Mutating a minibinder against a Rothia aerolata DUF559 protein

The target is a DUF559 domain-containing protein from Rothia aerolata: MSAKAESPGESLTRAVLINMGVKFIEQYPVYVGYRGYRVDFYLPDYNIIIEFDGDIKYSQFGNQTDVEQNERYREKVLQNAGFLVYRTSWNKVLFSPAQVEAEIWNLIKNAPRRMG

The starting binder has 70 residues: LEEKIKLALETSSKKRTRRDLLRDLATAQIVREENAKFRKKYGDNASDAAKKAFFDKIMKKLEEVYKAFQ

The binder's first helix lies along target residues I18 to F24. Its second crosses a polar patch of target E6, S11 and R14, then joins the third at a hydrophobic patch of target W90, L94 and F95. All structures and binding effects here are computed, and confirming them would take experiments. Each step mutates the parent, the best design so far.

1. L21E/A28Y changes two residues in the binder's second helix: L21 rests on target I18, and A28 grazes target L12 and A15. By the model, the result is less likely to bind, so the parent stays. Y28 packs against target A15, but E21 makes no lasting contact, and binder K4 loses its hold on target I18 and N19. Trading a hydrophobic contact for a charge may be the cost, though the bulky tyrosine could also contribute.

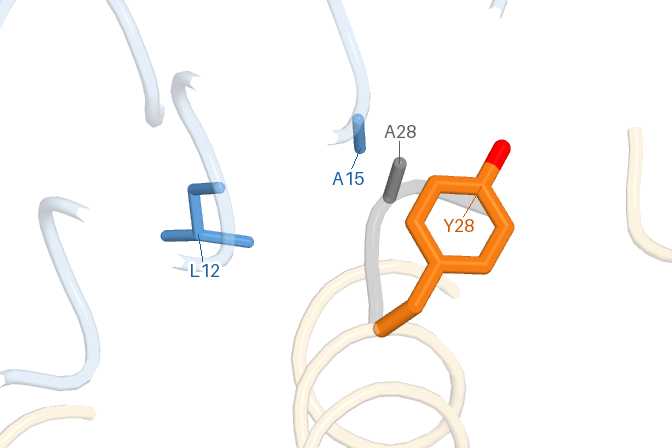
A28Y beside target L12 and A15, with the old side chain in gray, the new one in orange and target residues in blue. Throughout, dashed lines are the polar contacts of just the one model drawn; the discussion ignores those that don't recur across predictions.

2. F55W enlarges a third-helix ring that sits against target W90 and L94. The predicted chance of binding is about the same, and the parent is kept. Tryptophan holds both contacts and adds target I56, which suggests there is room here but little reward for filling it.

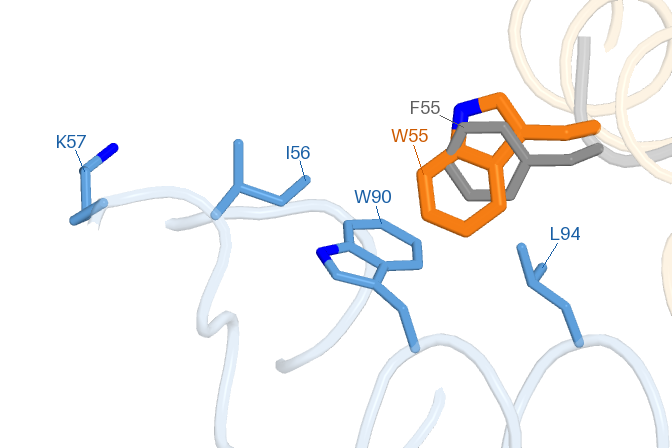
F55W with target I56, K57, W90 and L94.

3. F54L/F55Q replaces that ring and its neighbor F54, which touches target L94 and F95. The model finds the pair about as likely to bind as the parent, which remains. L54 keeps only target F95 and Q55 only target L94, while binder N35, F38 and R39 lose contacts with F95. These losses do not explain the unchanged outcome.

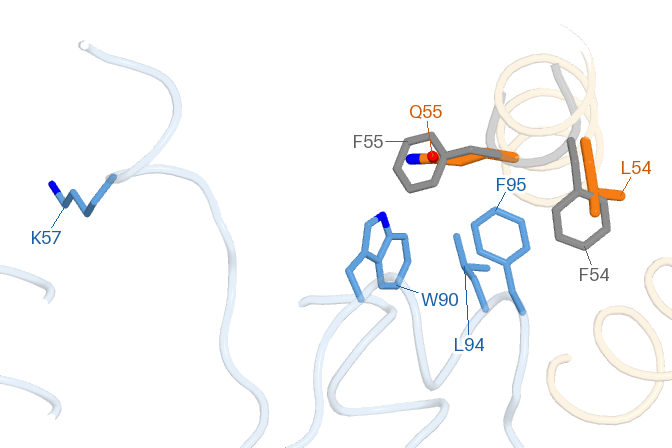
F54L and F55Q near target W90, L94 and F95.

4. D24M swaps out a second-helix aspartate that hydrogen bonds to target S11 and forms a salt bridge with target R14, close to the like charge of target E6. This design is far less likely to bind, by the model, and is dropped. It cannot be placed reliably on the target. Methionine has no carboxylate, so the probable cause is the loss of those polar interactions.

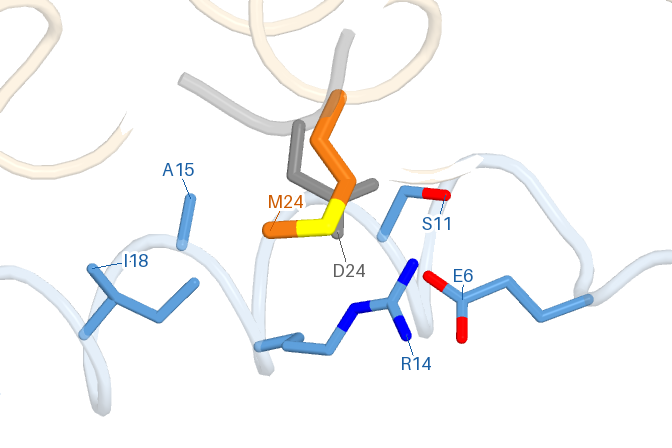
D24M with target E6, S11 and R14.

5. Y66R alters a third-helix tyrosine that leans on target P8 and hydrogen bonds to target S11. Predicted binding hardly shifts, so the parent stands. R66 merely brushes target E6, implying that the tyrosine's contacts are dispensable.

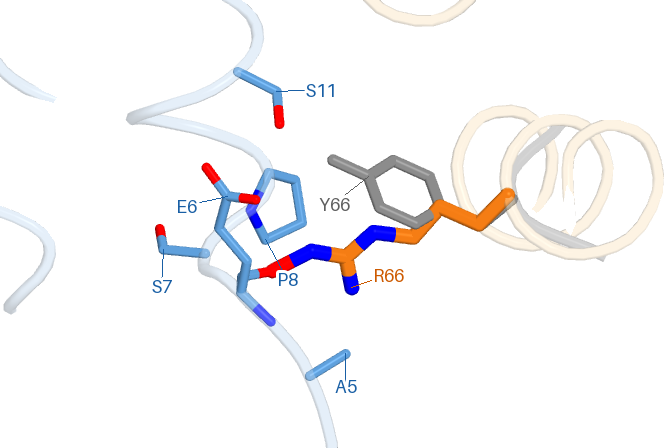
Y66R near target E6, P8 and S11.

6. T27N changes a second-helix threonine that only just reaches target L12. The model rates this design more likely to bind, and it becomes the parent. N27 hydrogen bonds to target S11 as binder Y66 gives up its own bond there, and binder D24 now also packs against target R14. The amide's longer reach plausibly improves the fit around the polar patch.

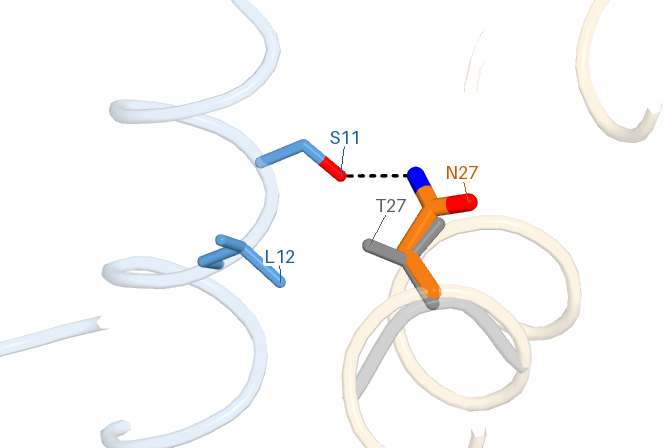
T27N beside target S11 and L12.

7. L25G removes a second-helix side chain that nestles against target A15 and I18. Binding becomes less likely in the model, and the mutation is discarded. Glycine has no stable contact, and binder L7 and R16 lose packing, although A8 and L62 gain some. The empty hydrophobic space and glycine's tendency to loosen helices are both plausible causes.

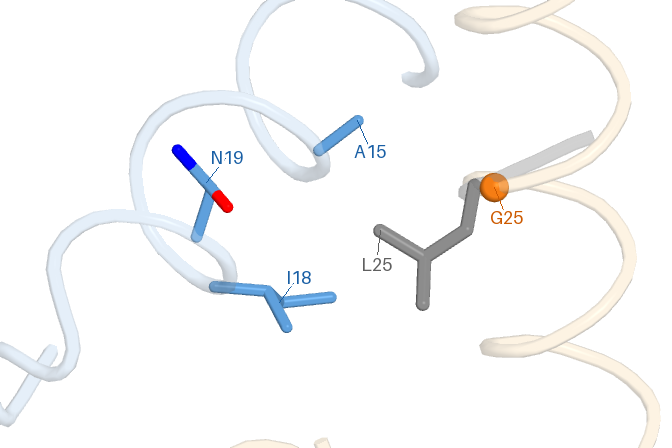
L25G with target A15, I18 and N19.

8. D48E lengthens a third-helix acid that has no regular contact with the target. The variant is about as likely to bind, by the model, and is not kept. E48 also stays clear of the target, as might be expected of a conservative change outside the interface.

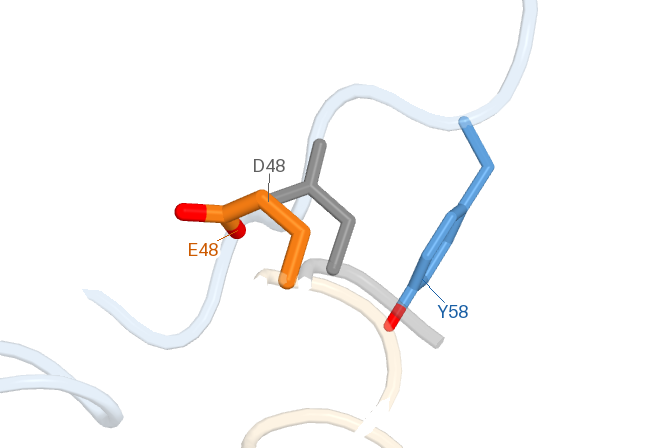
D48E shown with target Y58.

9. D24H/R39L replaces the aspartate that engages target S11 and R14, along with a second-helix arginine that hydrogen bonds to the backbone of target F95. By the model, binding is far less likely, so the parent holds. H24 hydrogen bonds to both S11 and R14 but forms no salt bridge, and L39 loses touch with the target. The missing negative charge is the stronger suspect, since R39's bond also vanishes in step 3 without a clear penalty, but this pair cannot isolate it.

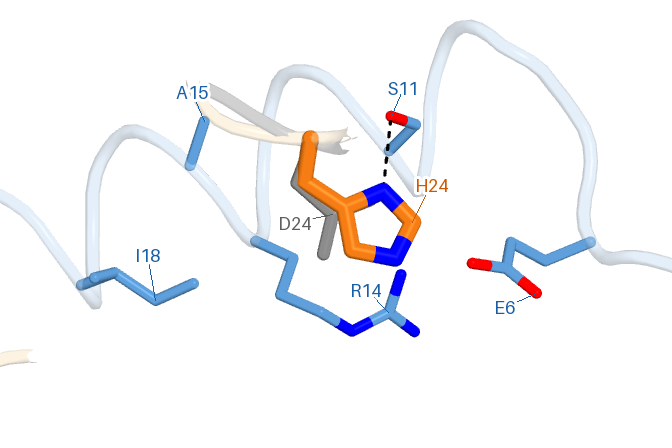
D24H with target E6, S11 and R14.

10. F54M/L62K changes two third-helix residues: F54 contacts target L94 and F95, while L62 skims target P8 and L12. The pair is predicted to be less likely to bind and is set aside. M54 retains only F95, and K62 lies against P8. Binder D24 loses packing on target S11 and R14, and N27 loses its hydrogen bond, so a disturbed polar patch may be responsible. Either mutation could be the source.

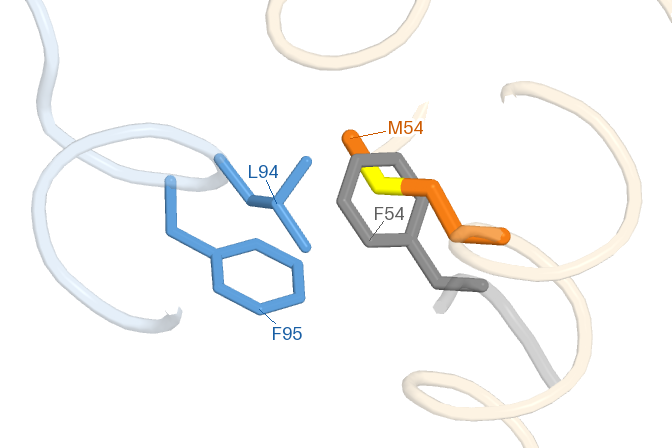
F54M beside target L94 and F95.

11. I30V/N35R falls in the second helix, where I30 has no persistent target contact and N35 touches target F95 and hydrogen bonds to the backbones of L94 and F95. This design is more likely to bind, by the model, and takes over as parent. V30 stays off the target. R35 keeps the L94 bond, gives up the F95 bond, and packs against target F95 and P97. Arginine's long chain may cover this surface better, though I30V could share the credit.

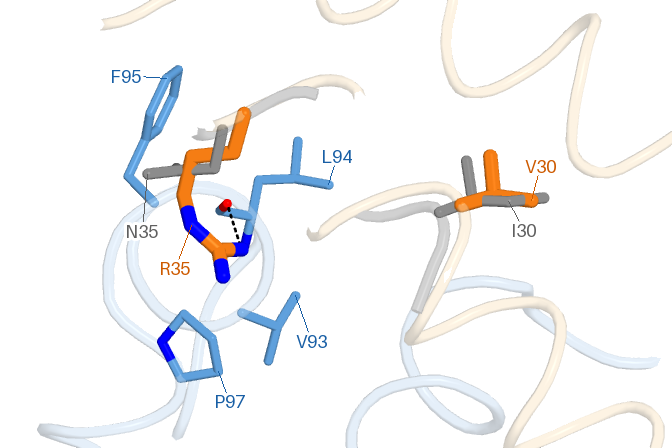
I30V and N35R with target L94, F95 and P97.

12. D24M is applied to the new parent, whose D24 still pairs with target S11 and R14. The model finds it far less likely to bind, and the aspartate stays. As in step 4, no dependable bound arrangement emerges. Apparently the mutations gained since then cannot make up for this one.

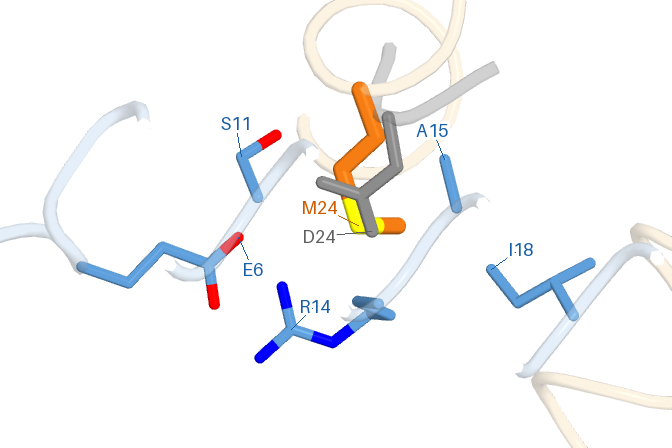
D24M among target E6, S11, R14, A15 and I18.

13. L7E/Y66E introduces two acids. First-helix L7 lies along target G21, V22 and K23, while Y66 by now has no steady partner on the target. The computed likelihood of binding falls, and the parent is retained. E7 only grazes G21, E66 remains unengaged, and binder K14 slips off target Q27. Lost leucine packing is the simplest explanation, though neither mutation is tested alone.

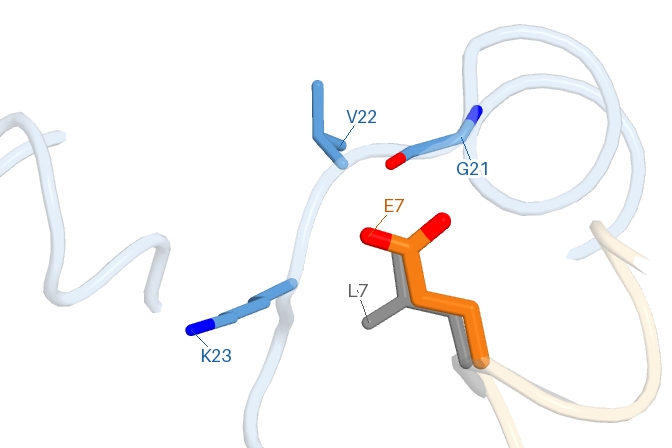
L7E beside target G21, V22 and K23.

14. F55R puts arginine in place of the ring that now contacts target I56, W90 and L94. The design is less likely to bind, by the model, and is not carried forward. R55 holds only L94, binder F54 loses that same leucine, and binder K14 loses target Q27. Because glutamine is tolerated alongside F54L in step 3, the trouble may be a full charge on a hydrophobic surface more than the missing ring.

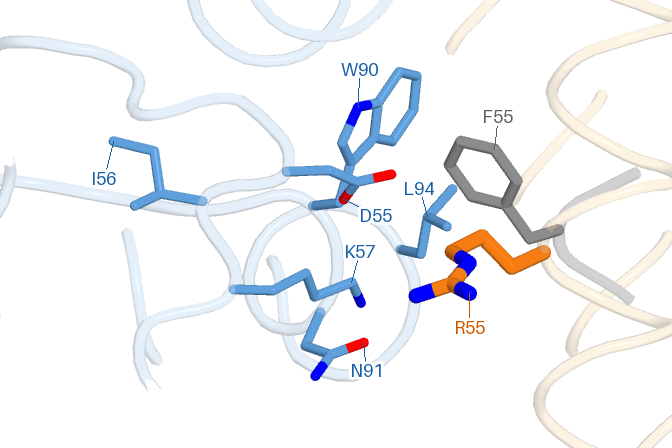
F55R with target I56, K57, W90 and L94.

15. K14I/Y66R changes a binder loop lysine that rests against target E26 and Q27, together with the unengaged Y66. The model sees little difference in the chance of binding, leaving the parent in place. I14 keeps both contacts and R66 makes no lasting ones, suggesting that the loop's packing does not need lysine's charge.

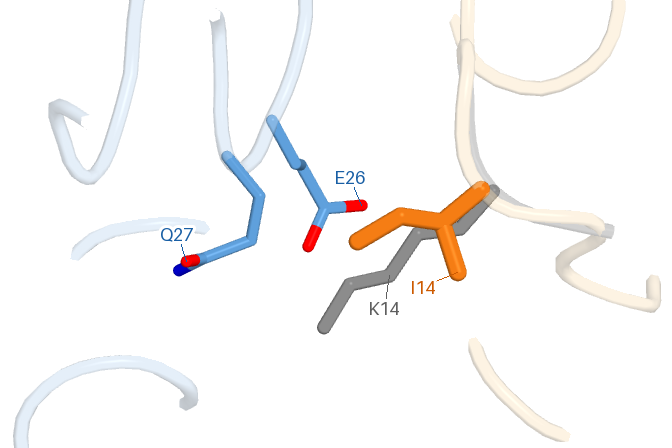
K14I beside target E26 and Q27.

16. L7K/D24Q replaces the leucine on target G21 to K23 and the aspartate on target S11 and R14. By the model, the result is far less likely to bind, and it is rejected. The binder's placement is too uncertain to read contacts from. Glutamine cannot form a salt bridge, which fits the other D24 variants, but L7K may add to the damage.

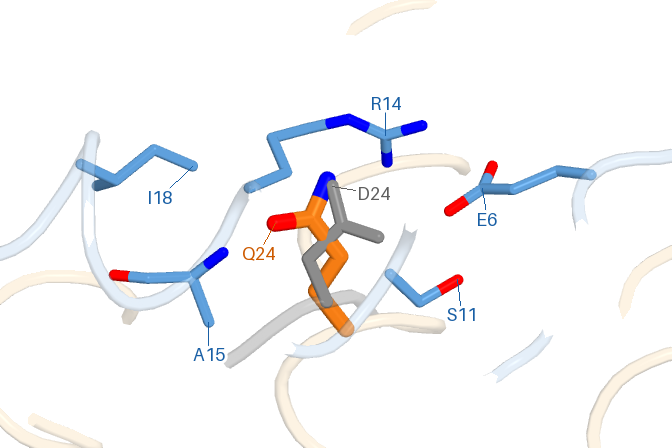
D24Q with target E6, S11 and R14.

The best design comes from step 11, carries T27N/I30V/N35R and has a confidently predicted interface. By the model, it is far more likely to bind than the starting binder.

Its sequence is: LEEKIKLALETSSKKRTRRDLLRDLANAQVVREERAKFRKKYGDNASDAAKKAFFDKIMKKLEEVYKAFQ

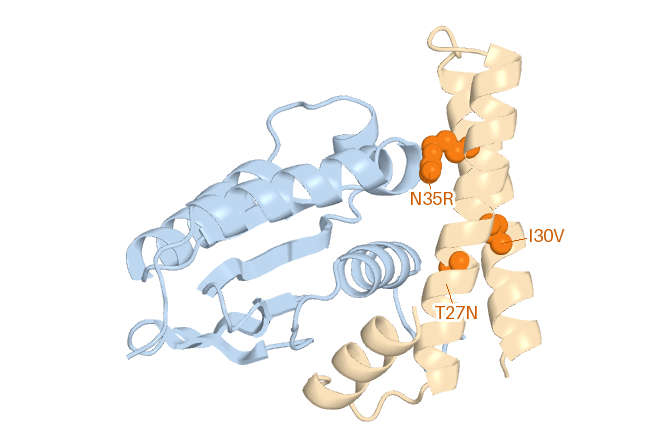
The final complex, with the target in pale blue, the binder in pale orange and side chains that differ from the start as orange spheres.

The predictions favor, above all, a matched polar center: aspartate at binder position 24 to meet target R14 and S11, and asparagine at 27 to hydrogen bond to S11. Every tested design without that aspartate is computed to be far less likely to bind, even when histidine supplies hydrogen bonds.

Around this center, they favor hydrophobic packing, with binder L25 on target A15 and I18 and, judging from paired mutations, L21 on target I18 and L7 along target G21 to K23. At the target's W90, L94 and F95 patch, phenylalanine or tryptophan suits binder position 55, although F54L/F55Q is tolerated. Arginine at 35, tested only with V30, extends the packing to target P97. Binder positions 14, 48 and 66 accept some change. The mutations to avoid are any tested replacement of D24, glycine at 25, arginine at 55 and, more tentatively, charged residues in place of the leucines at 7, 21 and 62.